# Editing a nanobody against Veg protein

The surface this nanobody covers on Veg protein, from Actinomycetota, has three main parts: the N-terminal stretch leading into a helix, a helical patch of threonine and isoleucine, and a serine near the C-terminus.

Target sequence: MKVNVLQRIREDLKECLGEKLKVRANKGRKVVVENMAVLEETYPHVFVVRVDAKTAPGQRISYSYTDIITKTVELSKPDSEEDMFVWLSS

Starting nanobody: QVQLQESGGGLVQAGGSLRLSCAASGYSVDTPLNGWYRQAPGKEREFVAAIDIGGRTFYADSVKGRFTISRDNAKNTVYLQMNSLKPEDTAVYYCAAFILDGDMYMYWGQGTQVTVSS

Computed backbone of the complex, before any changes:
Amino acid sequence: MKVNVLQRIREDLKECLGEKLKVRANKGRKVVVENMAVLEETYPHVFVVRVDAKTAPGQRISYSYTDIITKTVELSKPDSEEDMFVWLSS
Amino acid sequence: QVQLQESGGGLVQAGGSLRLSCAASGYSVDTPLNGWYRQAPGKEREFVAAIDIGGRTFYADSVKGRFTISRDNAKNTVYLQMNSLKPEDTAVYYCAAFILDGDMYMYWGQGTQVTVSS
């Protein structure tokens, strides 16, 4: 079966523009960082989040849609334990 | 027509090794991404490994250091070398291709069974 992966990822993210997401990033050597971030922008091949710090504006970080596919970054809604892109493995 | 055919699965004792192959046809494996997924009985299919067009590799934490993904463009084949196998590695292993055709499309193979006995 054929799935347009980038288009579906873009569509899912566009529905969350401006919303907070739980962002889990694999930093290598089994170091995983999990932060709340606001989804600020989507582009054809990358998206940008702002990691919100309690006392100061957070850092803007960009990820590629390939980072989602390789599990380098995992995104979930704040009230969910499920990865937004579980459909990638099914 | 894009086709992916896995082979190399089988029964192996814990601590052993197996090499899976994914023969591709209808496209070249020099795609943006080739990967392996696995599904154990009663569980969701999960990501195992991927290799991108530049040869950079990605691994799930559960297999890192034990499994190695590689690609042979001349044979149009992707490999998964599995070492230090554990009973929890028992699953059907699927290869996947991510192919550019204006956008990026995902294709699956039929799967090959790997059974690791204790």

All structures and binding effects here are computed, and none has been tested experimentally. Residues are numbered sequentially along each chain, rather than by an antibody scheme. Each step edits the parent, the best design so far, and edits carry forward only when the variant becomes the new parent.

## Step 1: A50Q

Binder Ala50, in CDR2, only grazes target Thr70. Under A50Q, predicted binding is worse. The variant has no reliable placement on the target, so its contacts are unknown, but glutamine may be too long for this space.

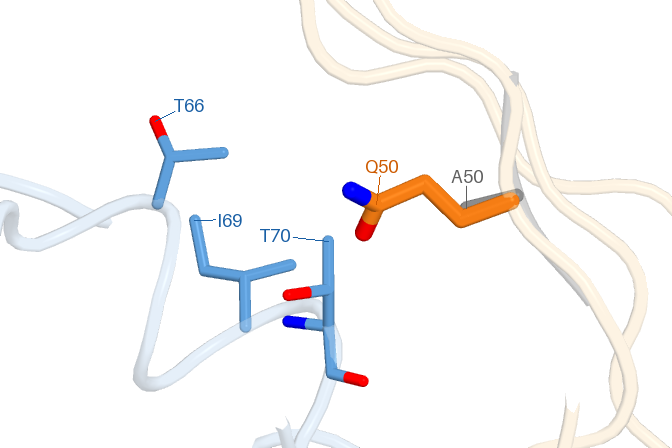
A50Q laid onto the parent's pose, with the old side chain gray, the new one orange, and target Thr66, Ile69 and Thr70 blue. Throughout, dashed lines are the polar contacts of just the one model drawn; the text goes by what most predictions agree on, which may be fewer bonds.

## Step 2: F58R/Y107R

Binder Phe58 in CDR2 rests on target Thr70, and Tyr107 in CDR3 lies against target Lys2. Once both become arginine, the nanobody is predicted to bind more loosely. Its placement is uncertain. Added positive charge near Lys2 could be unfavorable, though either edit may be responsible.

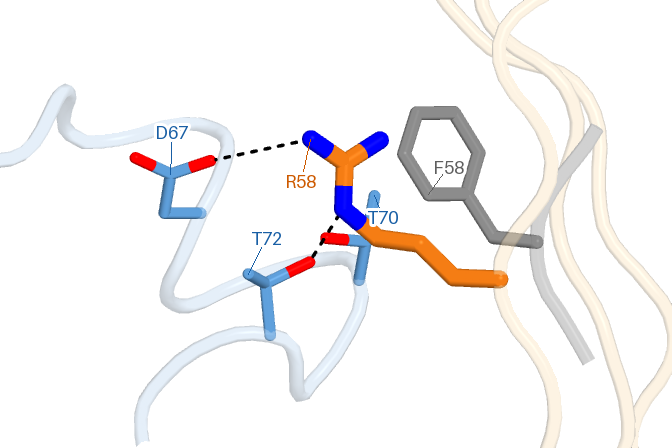
F58R with target Asp67, Thr70 and Thr72.

## Step 3: A50G/Y107K

This pair removes the binder's Ala50 methyl beside target Thr70 and replaces its Tyr107 ring against target Lys2. Per the model, A50G/Y107K probably impairs recognition. No dependable pose emerges. Glycine's flexibility and repulsion between lysines are both plausible causes.

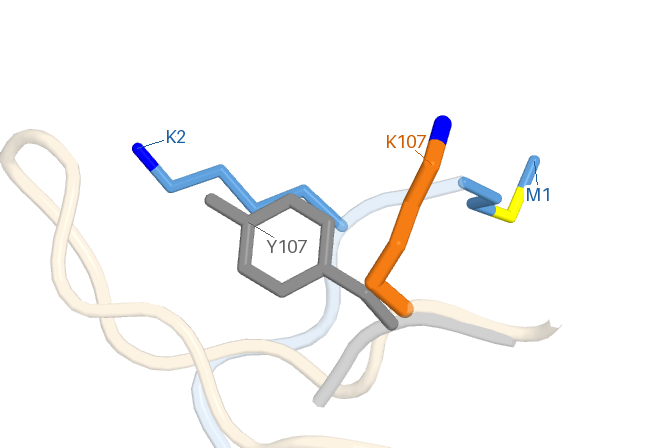
Y107K laid onto the parent's pose, with target Met1 and Lys2.

## Step 4: F98I

Binder Phe98, in CDR3, contacts target Val5 and Ile69, bridging two parts of the site. The F98I variant is predicted to associate less readily than the parent. Its contacts are unresolved, but isoleucine, although hydrophobic, may lack the ring's reach.

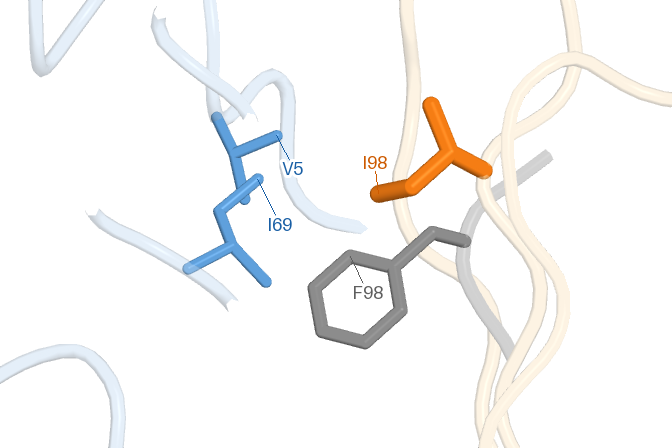
F98I with target Val5 and Ile69.

## Step 5: F58H

Histidine replaces the binder's Phe58 ring on target Thr70. In the model, F58H seems roughly neutral for binding, so the parent stays. His58 keeps the Thr70 contact and adds a hydrogen bond to target Thr72, which may only repay the cost of taking polar groups out of water.

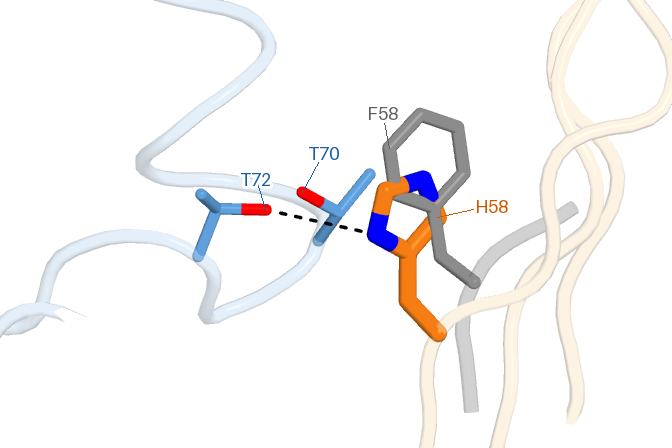
F58H with target Thr70 and Thr72.

## Step 6: F58I/Y105F

Binder Phe58 touches target Thr70, while Tyr105 in CDR3 lies along target Lys2 and Asn4. Under F58I/Y105F, modeled binding is worse. Without a trustworthy pose, this step alone cannot distinguish the effect of a branched side chain at 58 from that of the missing hydroxyl at 105.

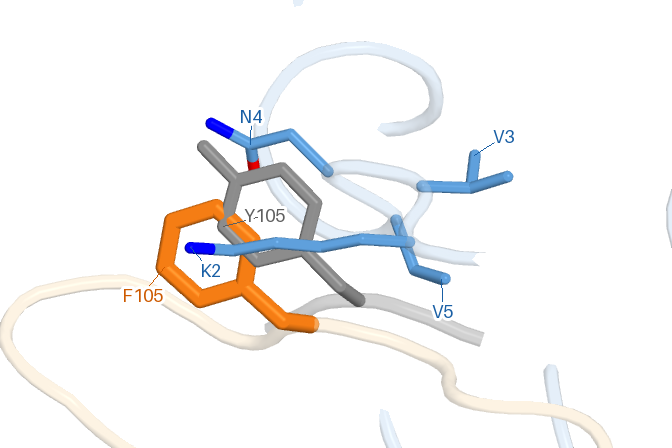
Y105F with target Lys2, Val3, Asn4 and Val5.

## Step 7: D101R

Binder Asp101, in CDR3, forms a salt bridge with target Lys2. Once arginine takes its place, the nanobody is expected to bind more loosely. The new geometry is unclear, but reversing the charge probably turns an attraction into a repulsion.

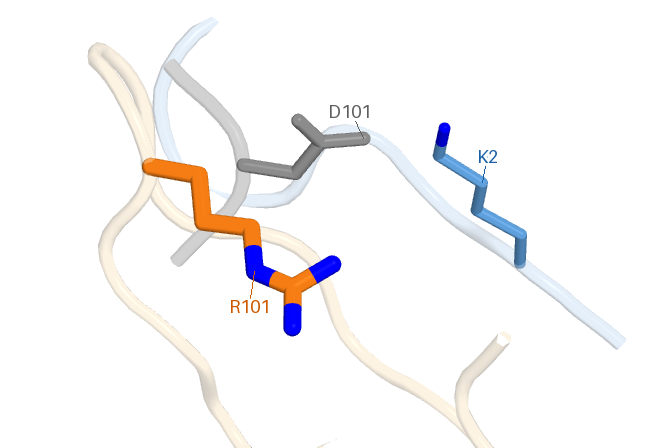
D101R with target Lys2.

## Step 8: F58Y/D103N

Binder Phe58 sits on target Thr70. In CDR3, Asp103 touches target Asn4 and Leu6, hydrogen-bonds to Asn4 and forms a salt bridge with target Arg10. Per the model, F58Y/D103N probably impairs recognition. The complex is poorly defined. Neutral asparagine cannot keep the salt bridge, but tyrosine's added hydroxyl could also be the cause.

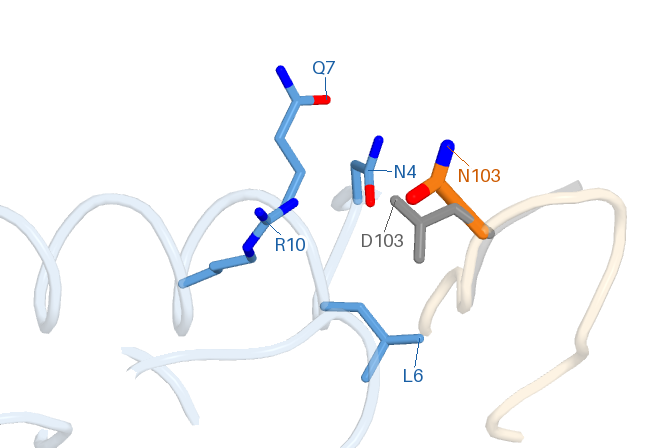
D103N with target Asn4, Leu6, Gln7 and Arg10.

## Step 9: P32N

Binder Pro32, in CDR1, makes no consistent contact with the target. The P32N variant is predicted to associate far more readily and becomes the parent. Asn32 has no lasting target contact either, and neighboring Leu33 loses its packing against target Thr70, so contacts do not explain the gain. Releasing proline's backbone constraint may let the loop settle more favorably.

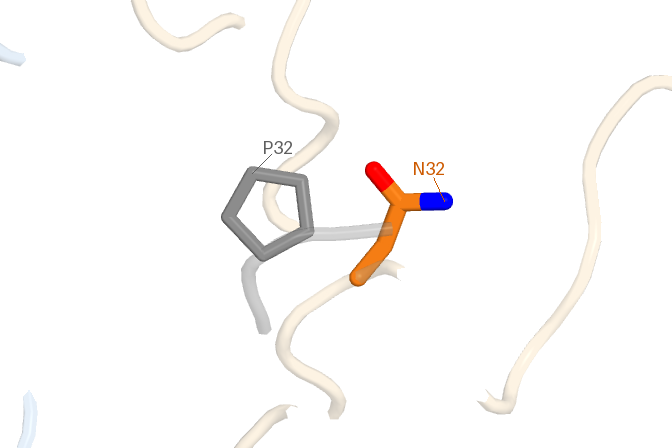
P32N, with no target residue close enough to be drawn.

## Step 10: M104L

Binder Met104, in CDR3, shares a backbone hydrogen bond with target Val5 and leans on target Leu6. In the model, M104L seems to hurt binding badly. Leu104 keeps both interactions, but binder Met106 loses contact with Val5. Branched leucine may shift the loop where flexible methionine fits easily.

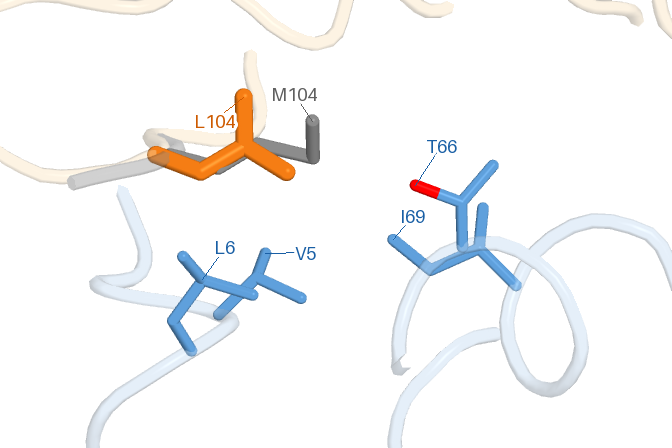
M104L with target Val5, Leu6, Thr66 and Ile69.

## Step 11: Y105F

This edit removes only the hydroxyl of binder Tyr105, which lies against target Lys2 and Asn4. Under Y105F, predicted binding is essentially unaffected, and the parent stays. Phe105 keeps both contacts, suggesting that the hydroxyl is dispensable. That points toward F58I as the problem in step 6, although the parent differs.

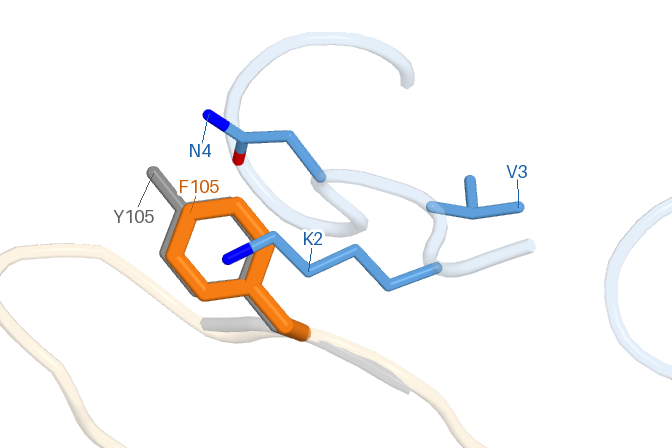
Y105F with target Lys2, Val3 and Asn4.

## Step 12: A50S/F58T

Binder Ala50 brushes target Thr70, and binder Phe58 presses against it. Once both carry small hydroxyl side chains, the nanobody is predicted to bind far more loosely. No reliable pose results. Polarity at 50 or threonine's branching at 58 might fit poorly, but neither edit is isolated.

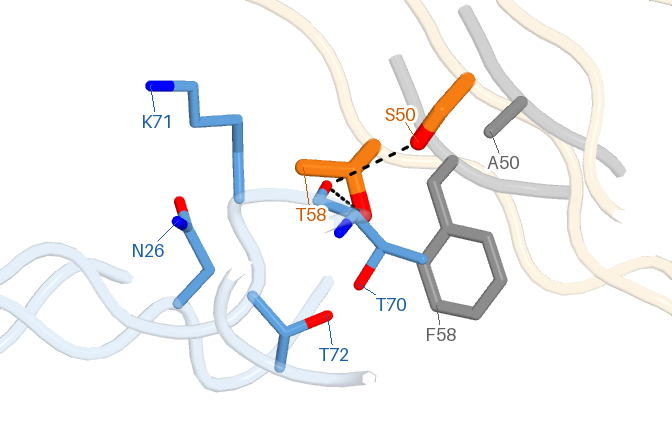
A50S/F58T with target Asn26, Thr70, Lys71 and Thr72.

## Step 13: Y105Q

Glutamine replaces the binder's Tyr105 ring along target Lys2 and Asn4. Per the model, Y105Q probably impairs recognition severely. Gln105 touches both and adds a hydrogen bond to Asn4, but binder Asp103 loses its own bond to Asn4, and binder Phe98 loses contact with target Val5. Since phenylalanine is tolerated here, the ring likely helps hold CDR3 in position.

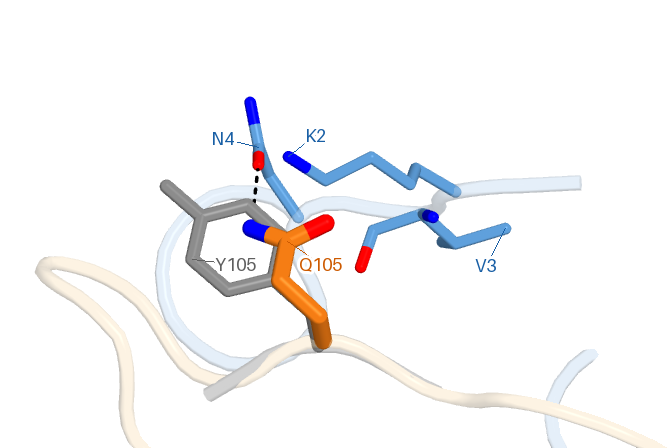
Y105Q with target Lys2, Val3 and Asn4.

## Step 14: M104E

Glutamate replaces binder Met104, which bonds to the backbone of target Val5 and touches target Leu6. The M104E variant is predicted to associate far less readily than the parent. Its placement is uncertain, but a charge beside hydrophobic Leu6 is probably costly. Taken with M104L, this suggests that both shape and nonpolar character matter.

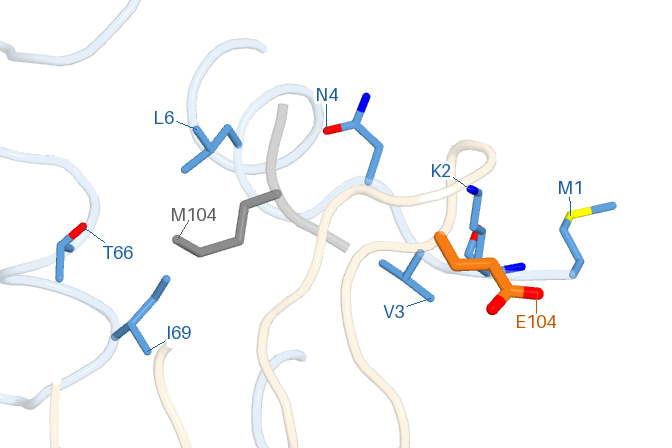
M104E laid onto the parent's pose, with target residues including Asn4, Leu6, Thr66 and Ile69.

## Step 15: L33Y

In the current parent, binder Leu33 in CDR1 only skims target Thr66, Ile69 and Thr70. In the model, L33Y seems to hurt binding greatly. Its contacts cannot be assigned with confidence. A light contact need not mean spare room, and tyrosine may be too bulky.

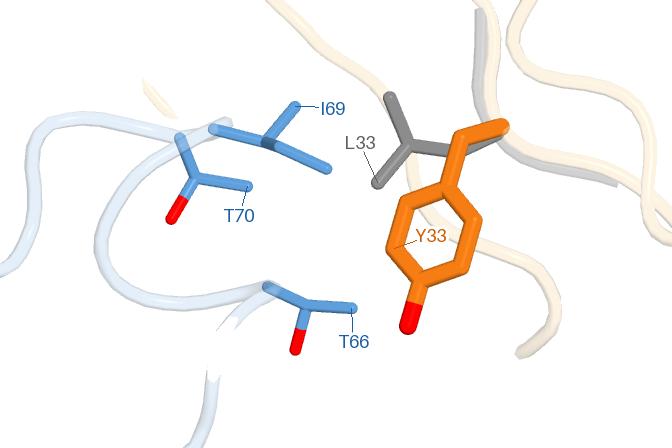
L33Y with target Thr66, Ile69 and Thr70.

## Step 16: F58S

Serine replaces binder Phe58 against target Thr70. Under F58S, predicted binding is better, and the variant becomes the parent. Ser58 still touches Thr70 and now hydrogen-bonds to its backbone, while binder Leu33 gains packing against target Thr66 and binder Ala50 against Thr70. A small, unbranched polar residue may let the surfaces draw closer than a phenylalanine or histidine ring allows.

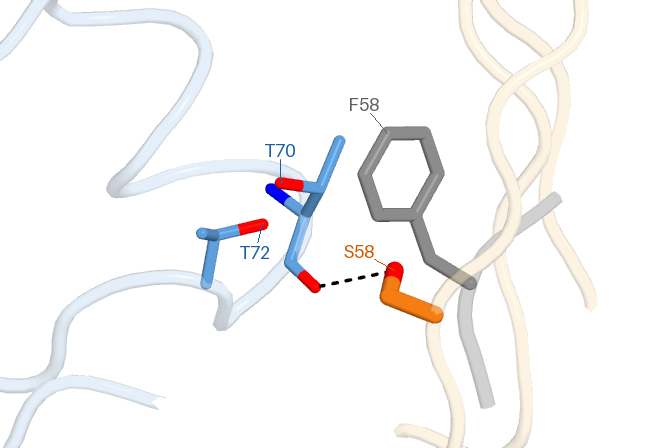
F58S with target Thr70 and Thr72.

## Step 17: L33I/D103K

Binder Leu33 now contacts target Thr66 and Ile69, while binder Asp103 hydrogen-bonds to target Asn4 and pairs with target Arg10. Once L33I/D103K is introduced, the nanobody is predicted to bind more tightly, and both edits carry forward.

Ile33 covers Thr66, Ile69 and Thr70. Lys103 still touches Asn4 but gives up the hydrogen bond and salt bridge. Binder Met104 gains a backbone hydrogen bond to Asn4, and binder Tyr105 reaches target Val3. Meanwhile, binder Met106 loses its backbone bond with Val3, and binder Arg45 and Ser58 lose packing against target Ser89 and Thr70, respectively. Better fit at 33 or a resettled CDR3 may outweigh these losses, but neither edit can be credited alone.

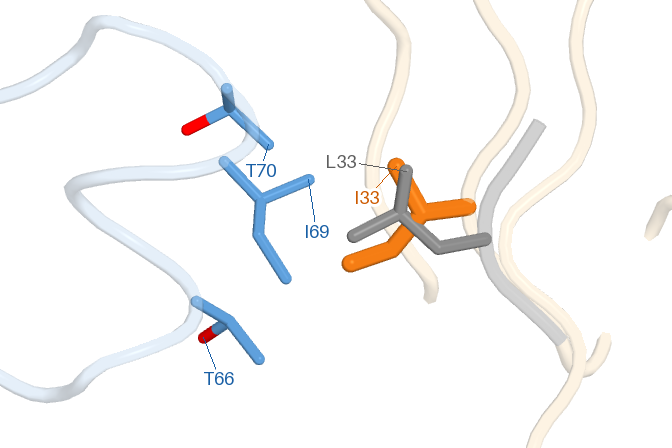
L33I with target Thr66, Ile69 and Thr70.

## Step 18: Y107W

Tryptophan replaces binder Tyr107 against target Lys2. Per the model, Y107W probably leaves recognition about the same, so the parent stays. Trp107 keeps the contact, and binder Met106 gains a backbone hydrogen bond to Lys2 while Met104 loses its bond to target Asn4. These changes may roughly cancel.

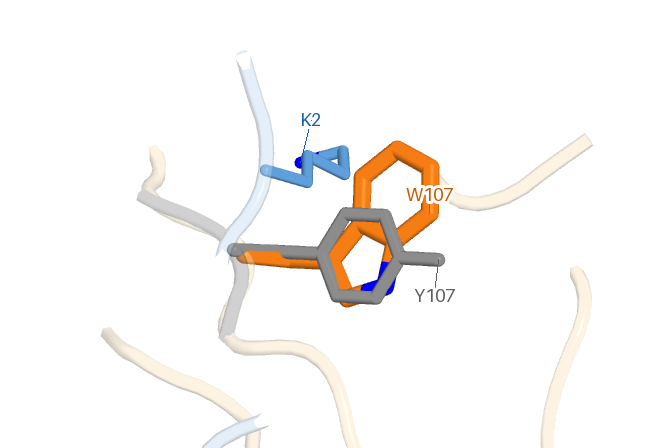
Y107W with target Lys2.

## The final design: P32N/L33I/F58S/D103K

The best design comes from step 17. It is predicted to bind far better than the starting nanobody, with a confidently modeled interface.

Final sequence: QVQLQESGGGLVQAGGSLRLSCAASGYSVDTNINGWYRQAPGKEREFVAAIDIGGRTSYADSVKGRFTISRDNAKNTVYLQMNSLKPEDTAVYYCAAFILDGKMYMYWGQGTQVTVSS

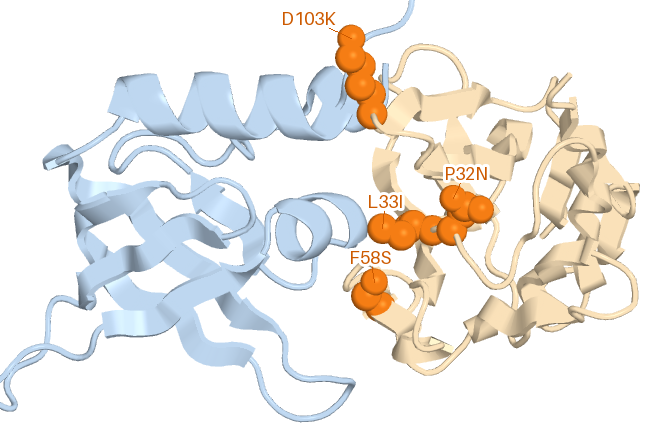
The final complex, with the target pale blue, the binder pale orange, and the P32N/L33I/F58S/D103K side chains as orange spheres.

## What this target wants from a binder

Along the target's N-terminal stretch, the predictions favor a CDR3 with phenylalanine at 98 spanning target Val5 and Ile69, flexible methionine at 104 against target Leu6, and aromatic rings at 105 and 107 beside target Lys2. Aspartate fares better than arginine at 101, whereas the salt bridge from 103 appears dispensable, at least alongside L33I.

Around target Thr70, they favor compact binder residues: isoleucine or leucine at 33, alanine at 50, and serine at 58 bonding to the target backbone. Asparagine is strongly favored over proline at 32, despite making no steady contact. The framework adds Phe47 against target Thr70 and Lys71, and Tyr37, Arg45 and Trp108 around target Ser89. Binder Asp61 pairs with target Arg24, though binder Lys64 puts a like charge nearby. These framework positions remain unvaried.

The predictions argue against bulk at binder positions 33 and 50, branching or negative charge at 104, and removing the rings at 98 or 105. They also caution against judging an edit by a new hydrogen bond alone, since what happens to the neighboring contacts may matter more.